# Editing a minibinder against a DUF4174 domain-containing protein

The target was a DUF4174 domain-containing protein from Tetrapoda, possibly a single domain of it.

Target sequence: MSIIIFFAMSNTVMKINVVLRNAVEFLDQFYEKRRIVVLSTPTAADFYYRLQVGTLQQAQCGLDLRHVTVIELFGVYPTYIGRIGRMLLPPALGLQLRLLLRIPENRYQMVVLDKHGVDKERYIMPINNSDLFTLIDGFPLRKDEMKFQAEVGHTCN

Starting binder: MTKEEFIQEYIEYFEKYDREGLKDAKDIIELFIEEFENDEDELKEFKEQYEIYIALYEKLSEKLK

Predicted complex (target, then binder):
Amino acid sequence: MSIIIFFAMSNTVMKINVVLRNAVEFLDQFYEKRRIVVLSTPTAADFYYRLQVGTLQQAQCGLDLRHVTVIELFGVYPTYIGRIGRMLLPPALGLQLRLLLRIPENRYQMVVLDKHGVDKERYIMPINNSDLFTLIDGFPLRKDEMKFQAEVGHTCN
Amino acid sequence: MTKEEFIQEYIEYFEKYDREGLKDAKDIIELFIEEFENDEDELKEFKEQYEIYIALYEKLSEKLK
């Protein structure tokens, strides 16, 4: 099962295979294509998770400009459910991602990966979109993207 | 992999869960369903995914009876 992501502002299409069962292979699909924000939460009702996801939803255009894909990891033993956007990940891939990224299961955590899969920053409490975007705007490849976006008029305003 | 095969793989995965794990999984899937039901445009765009969530929710509810 695969998902095609259309980024209307950048006129970009990316096909993602969301049924891969190997976390390294799954993340390699994003190399030099997408930055990844991983939201990990012990429960669906976690206050920090709910606040952070709500905050991100209000800035979807800014996330799209920065080519951000959100991956959500839910649960503690024995429940491990993950999704990318609205697509459910295969069983156990969420656990493999937690193990690969060394994310504790008993607390909220947000991990930000650049386009090379490098762990750039982690947060144990929600952050606002301004701080997130300031962080990402300093990542590799972002300056060239901003120059191109300015030239073609891709903005959130 | 077909939608039905994906659902079946999850159903088999749920066999490893205890009752508390099944309750947690149901809460998670319920959140996903609510998100779709509050966004008609996304529901239309991701109808197949919505159907997967409904099927999983029904199975989890059955296991918790």

None of these binders was made or tested, so every structure and every effect on binding below is a computed prediction.

Mutant 1. F6Y with D27N appeared to impair predicted binding to the target. In the starting design, F6 on the binder's first helix lay against the target's M1, L88, L89 and P90. Tyrosine adds only a hydroxyl to that ring, yet it just grazed L88 and P90. Binder position 27, on the second helix, brushed the target's A44 both before and after its edit. A polar tip may have fitted poorly among the nonpolar side chains around position 6, though the two edits were not tested apart. The starting design remained the best design so far.

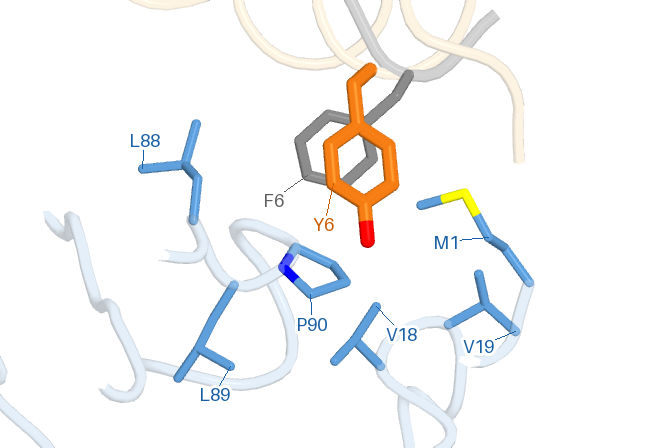
F6Y beside target residues M1, L88, L89 and P90, with the old side chain in gray, the new one in orange and the target's residues in blue. Only one of the repeated predictions is pictured each time, with dashes for its possible hydrogen bonds; some don't hold up in repeat predictions, and the text doesn't count them.

Mutant 2. The interaction made by the F6M, Q49N variant was predicted to keep about the strength of the best design so far. Methionine is nonpolar and flexible, and at binder position 6 it held on to the target's L88, L89 and P90 while letting go of M1. On the binder's fourth helix, the shorter N49 still reached the target's M87. Elsewhere, the binder's E9 slipped off the target's P91. Position 6 seemed able to do its job without an aromatic ring, but neither edit was carried forward.

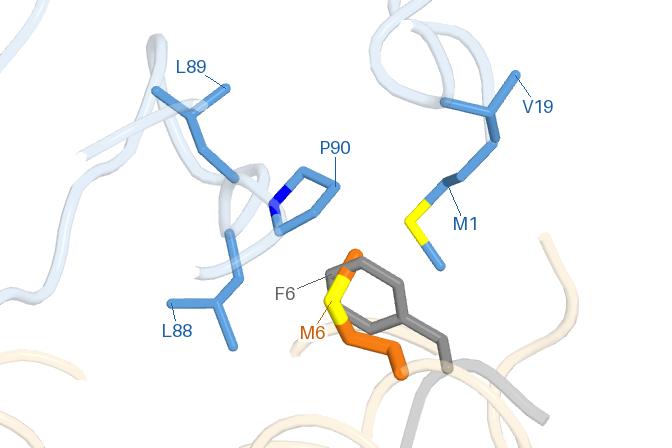
F6M with target residues M1, L88, L89 and P90.

Mutant 3. Modelled binding after E9F and A25L deteriorated sharply. The binder's E9 had rested on the target's P91, and phenylalanine covered P90 as well. On the binder's second helix, A25 had only skimmed the target's T79 and I81, whereas leucine pressed against both. Meanwhile the binder's F6 lost the target's L89. The added contacts did not explain so large a drop. One possibility is that the extra bulk disturbed how the helices sat on the target. Both edits were discarded.

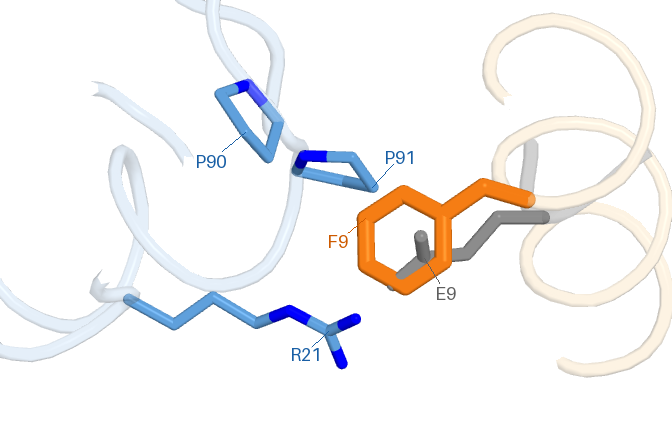
E9F with target residues R21, P90 and P91.

Mutant 4. Under Y10M and E35R, predicted affinity for the target went down steeply. This mutant could not be placed on the target with confidence, so only the old contacts offered clues. The binder's Y10 had nestled against the target's L88, P90 and P91 and hydrogen-bonded to the backbone of L89, a bond that a methionine side chain cannot replace. The binder's E35 had formed salt bridges with the target's R83 and R86, and arginine there would face like charges. Either change could have been damaging, and neither was kept.

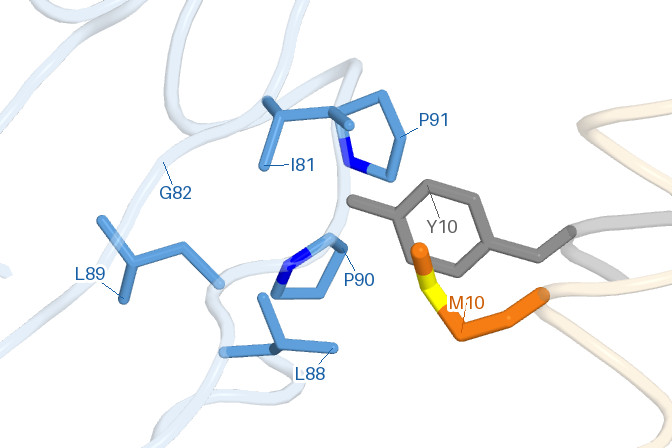
The site of Y10M, with target residues L88, L89, P90 and P91.

Mutant 5. Y17L with F32D appeared to weaken predicted binding greatly. In the loop after the binder's first helix, L17 still met the target's P78 and T79, as tyrosine had. On the second helix, F32 had covered the target's F74, I81 and R83, and aspartate traded that packing for salt bridges to R83 and R86. The binder's Y13 gained a hydrogen bond to the target's P78 backbone, but its G21 and D24 lost T79 and its Y10 lost P90. The new charge pairs probably could not make up for uncovering a hydrophobic patch. The starting design stayed in place.

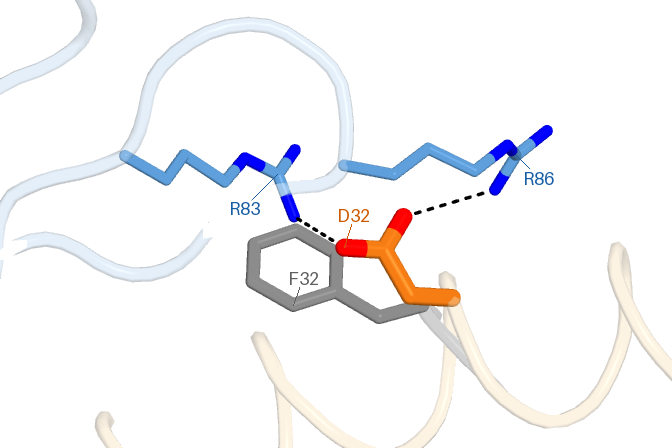
F32D with target residues R83 and R86, the old binder laid onto the new pose.

Mutant 6. The interaction made by the Y10I, E42Q variant lost much of its computed strength against the best design so far. Isoleucine at binder position 10 reached only the target's L88, giving up P90, P91 and the hydrogen bond to L89. The binder's nearby F6 and E9 also lost their hold on the target's L89 and P91, respectively. On the binder's third helix, Q42 replaced a salt bridge to the target's R86 with a hydrogen bond, while the binder's D39 picked up a salt bridge there. With that loss apparently offset, the missing tyrosine looked the likelier cause. Neither edit was retained.

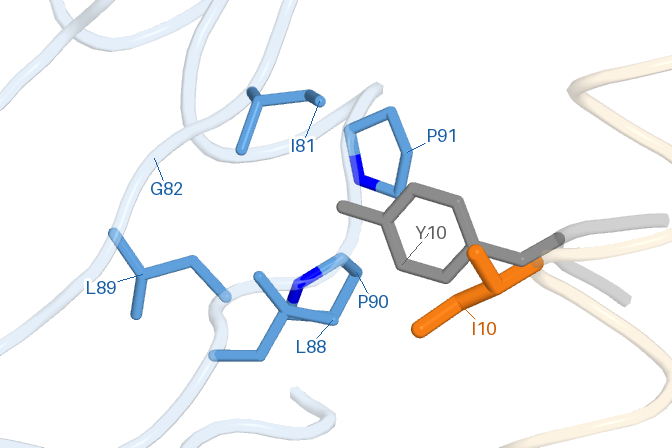
Y10I with target residues L88, L89, P90 and P91.

Mutant 7. Predicted binding after F6Y and E9I deteriorated. This time the binder's Y6 hydrogen-bonded to the backbone of the target's L88 and packed against that residue, but it lacked phenylalanine's contacts with M1, L89 and P90. The binder's I9 made only glancing contact with the target's P91, while its F32 gained L88. Both mutants carrying F6Y had now fared worse, suggesting that broad nonpolar coverage was worth more here than a hydrogen bond. These edits were dropped too.

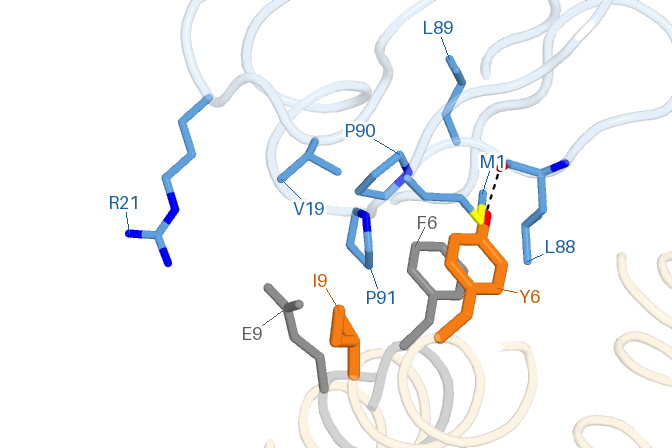
F6Y and E9I with target residues M1, L88, L89, P90 and P91.

Mutant 8. Under F36Y and E42N, modelled affinity held steady. Both binder positions faced the target's R86. Y36, on the second helix, kept phenylalanine's packing and added a hydrogen bond to the arginine's backbone. N42 still lay against R86 but exchanged the salt bridge for a hydrogen bond, and the binder's F32 again gained the target's L88. Gains and losses may have cancelled, but the result suggested that position 42 did not strictly need its charge. The best design so far was unchanged.

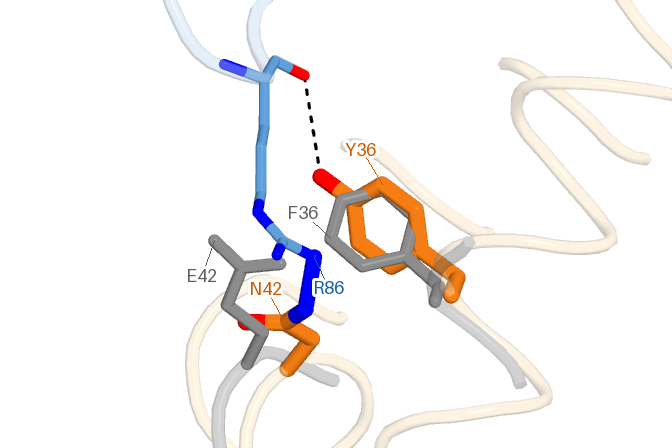
E42N and F36Y around the target's R86.

Mutant 9. F6M with F36L appeared to improve predicted binding. As in mutant 2, the binder's M6 lay across the target's L88, L89 and P90, and its L36 took over the contact with the target's R86. Elsewhere, the binder's own M1 settled on the target's P90, and its Q49 hydrogen-bonded to the backbone of L88. Replacing two rigid rings with aliphatic side chains may have let the binder seat itself better. F6M had brought no gain alongside Q49N, which hinted at a role for F36L, but no mutant isolated it. Both edits were carried forward in a new best design so far.

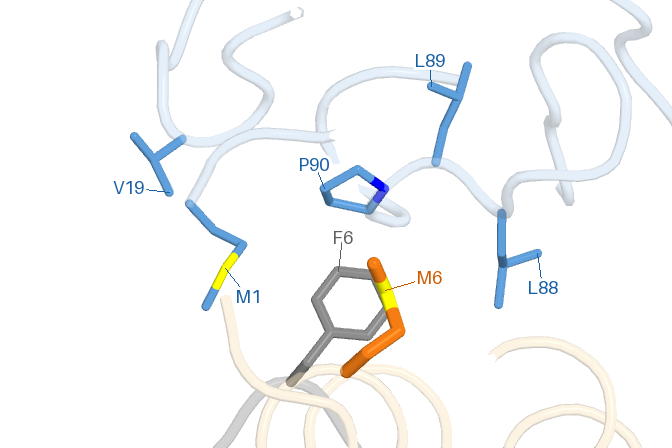
F6M with target residues M1, L88, L89 and P90.

Mutant 10. The interaction made by the L31Y, F32M variant gained predicted strength over the best design so far. On the binder's second helix, L31 had touched the target's A44 and F74. The longer tyrosine kept both, extended to Y49 and R50 on a target helix, and hydrogen-bonded to Y49. Next door, M32 kept the target's F74 and R83 and reached L88, leaving I81 to the binder's I29. The binder's Y10 came off the target's P90, and its E35 and E42 lost packing against R86. The pair plausibly helped by widening the interface while keeping the hydrophobic patch covered, as aspartate had failed to do. Both edits were kept.

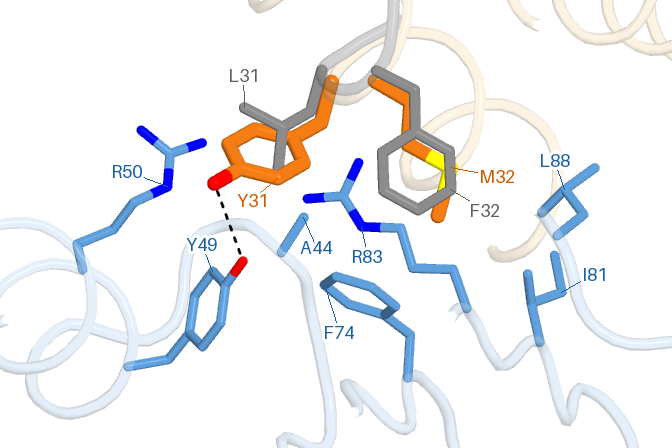
L31Y and F32M with target residues A44, Y49, R50, F74, I81, R83 and L88.

Mutant 11. Computed binding after E9R and Y17F improved. By this stage the binder's E9 only skirted the target's R21, P90 and P91. Arginine packed against P91, presumably using the nonpolar stretch of its side chain. The binder's F17 stayed on the target's P78 and T79 but, having no hydroxyl, gave up a hydrogen bond to the backbone of Y80. The binder's Y13 now bonded to the backbones of both P78 and Y80, and its Y10 regained P90, although its M1 lost the target's M1 and V19. The gain may have come from this resettling of the first helix. Both edits joined the best design so far.

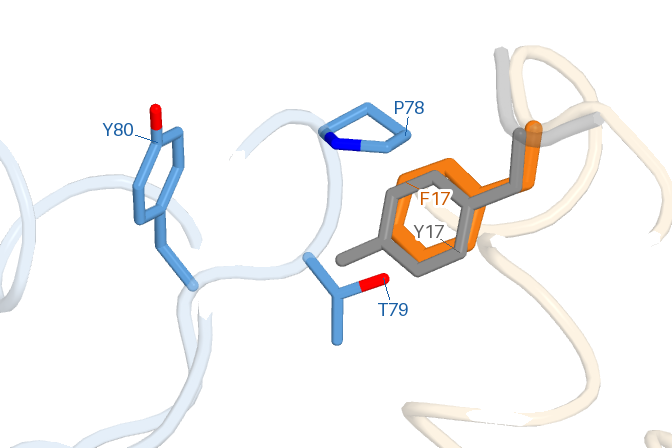
Y17F with target residues P78, T79 and Y80.

Mutant 12. Under R9L and E35Q, expected affinity stayed about level. Leucine at binder position 9 touched both P90 and P91 of the target, while the binder's M1 and Y10 lost P90. Q35 gave up the salt bridges but still hydrogen-bonded to the target's R83 and lay against R86, and the binder's Y53 added a hydrogen bond to R83. Neutral polar groups therefore seemed able to stand in for the acid, and position 9 did not appear to need a positive charge. Neither edit was adopted.

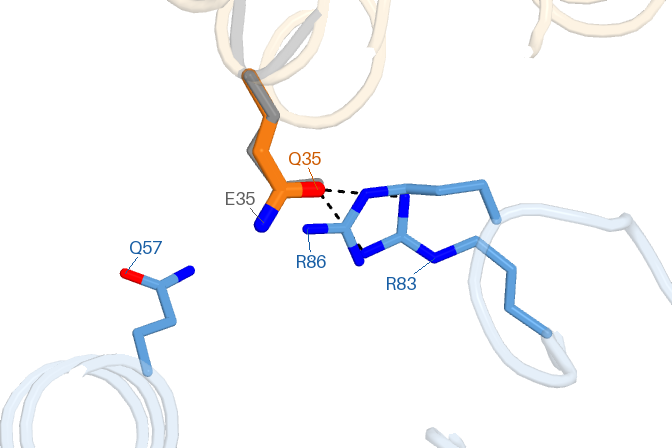
E35Q with target residues Q57, R83 and R86, the old binder laid onto the new pose.

Mutant 13. D24L with F46D appeared to have little effect on predicted binding. On the binder's second helix, leucine at 24 kept aspartate's contact with the target's T79 and added T43 and G75. In the loop before the binder's fourth helix, D46 lay against the target's R86 as phenylalanine had, without forming a salt bridge. The binder's E35 also regained its packing on R86. Either both positions were tolerant or the two effects offset each other. The best design so far stayed as it was.

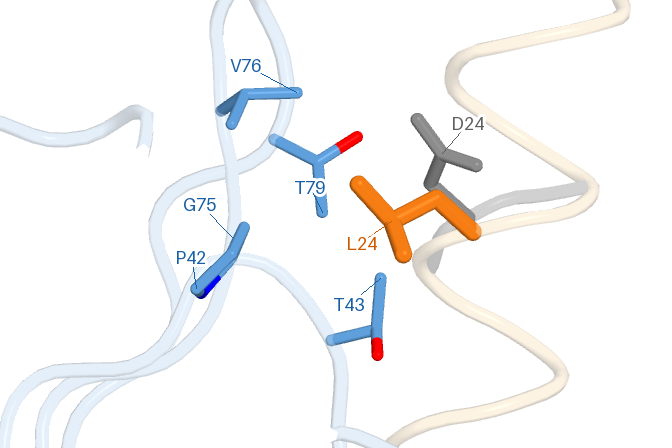
D24L with target residues T43, G75 and T79.

Mutant 14. The interaction made by the Q49N, I52V variant roughly matched the best design so far in modelled strength. Both edits shortened side chains on the binder's fourth helix. Q49 had touched the target's R86 and M87, whereas asparagine kept R86, hydrogen-bonded to its backbone and lost M87. Position 52 hardly reached the target's L88 as either isoleucine or valine. Together with mutant 2, this suggested that either amide would serve at 49. The edits were not taken forward.

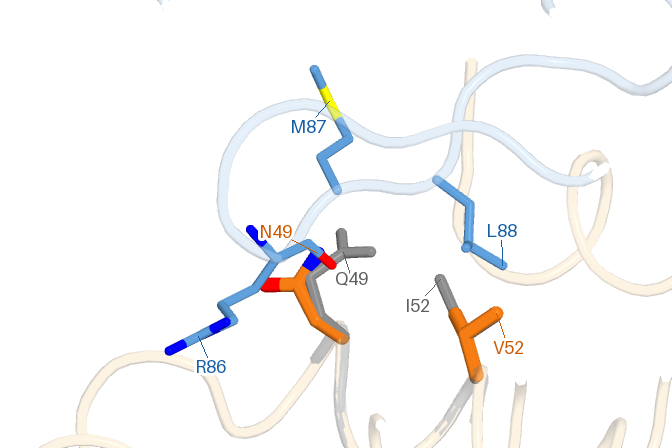
Q49N and I52V with target residues R86, M87 and L88.

Mutant 15. Predicted binding after A25V and L56P deteriorated severely, and no reliable placement on the target emerged. Neither binder residue had made much contact: A25 had skimmed the target's T79 and I81, and L56 had grazed L88. Proline lacks the backbone NH that a helix needs, so it may have broken the binder's fourth helix. Valine is also a poorer helix former than alanine, and this was the second large drop involving a bigger residue at 25. The two explanations could not be separated, and both edits were discarded.

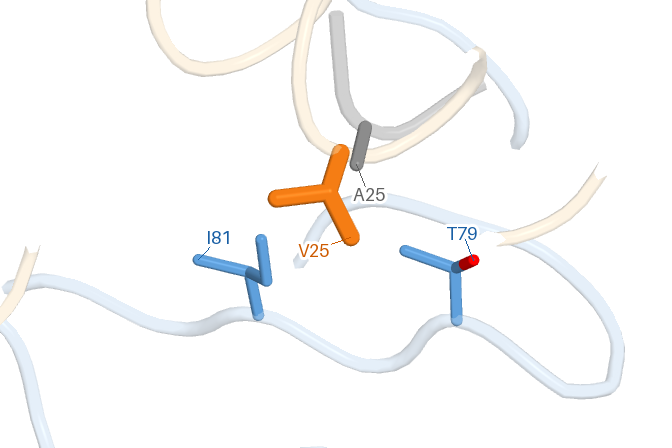
The site of A25V, with target residues T79 and I81.

Mutant 16. Under F17L and Y53K, computed affinity held steady. The binder's L17 kept the target's P78 but lost T79. On the fourth helix, K53 reproduced tyrosine's contacts, lying along the target's L88 and hydrogen-bonding to the backbone of R86. Both side chains offer a nonpolar body with a donor at the tip. The binder's E42 and F46 also gained packing on the target's R86 and M87, respectively. Leucine's acceptability at 17 pointed further toward F32D as the trouble in mutant 5, though the surrounding design had changed. Neither edit was kept.

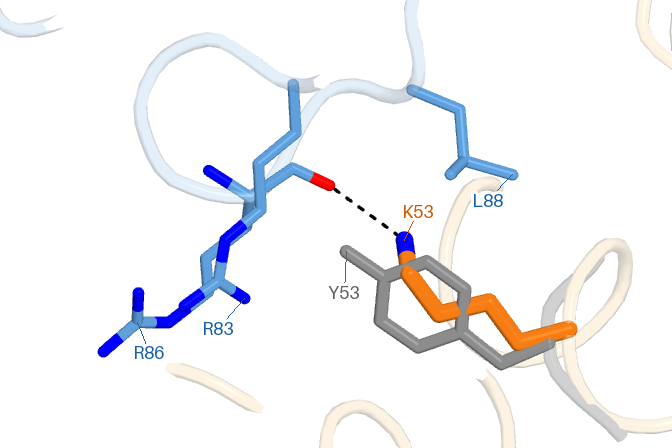
Y53K with target residues R83, R86 and L88.

The best design overall was mutant 11, carrying F6M, E9R, Y17F, L31Y, F32M and F36L. It was predicted to bind far better than the starting design, with a confidently modelled interface.

Final binder: MTKEEMIQRYIEYFEKFDREGLKDAKDIIEYMIEELENDEDELKEFKEQYEIYIALYEKLSEKLK

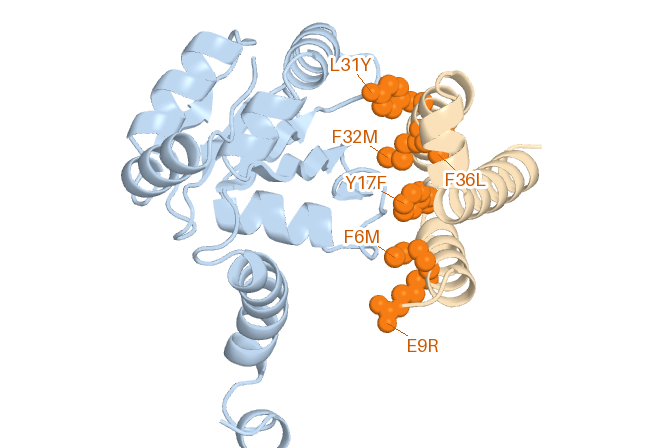
The whole final complex, with the target in pale blue, the binder in pale orange and the side chains that differ from the start as orange spheres.

Because the edits always came in pairs, what this target wants has to be inferred. On the target's loop from L88 to P91, the predictions favor a nonpolar methionine or phenylalanine at binder position 6, and tyrosine at 10 for its packing and backbone hydrogen bond. Arginine or leucine suited position 9. Along the target's P78 to Y80, the favored design used Y13 and the backbone of G21 for hydrogen bonds, with phenylalanine or leucine acceptable at 17.

Over the target's F74 and I81, the predictions favor hydrophobic cover from the binder's I28, I29 and M32, with tyrosine at 31 reaching out to the target's Y49 and R50. Around the target's R83 and R86, they favor acidic or neutral polar side chains at binder positions 35 and 42, leucine at 36, and a long hydrogen-bond donor at 53. Binder positions 24, 46, 49 and 52 appeared more forgiving.

The changes to avoid, each seen only in mutants with weaker predicted binding, were tyrosine at binder position 6, loss of the tyrosine at 10, larger residues at 25, aspartate at 32, arginine at 35 and proline at 56. Overall, the predictions favor keeping the target's nonpolar patches covered and adding hydrogen bonds where they do not cost that packing.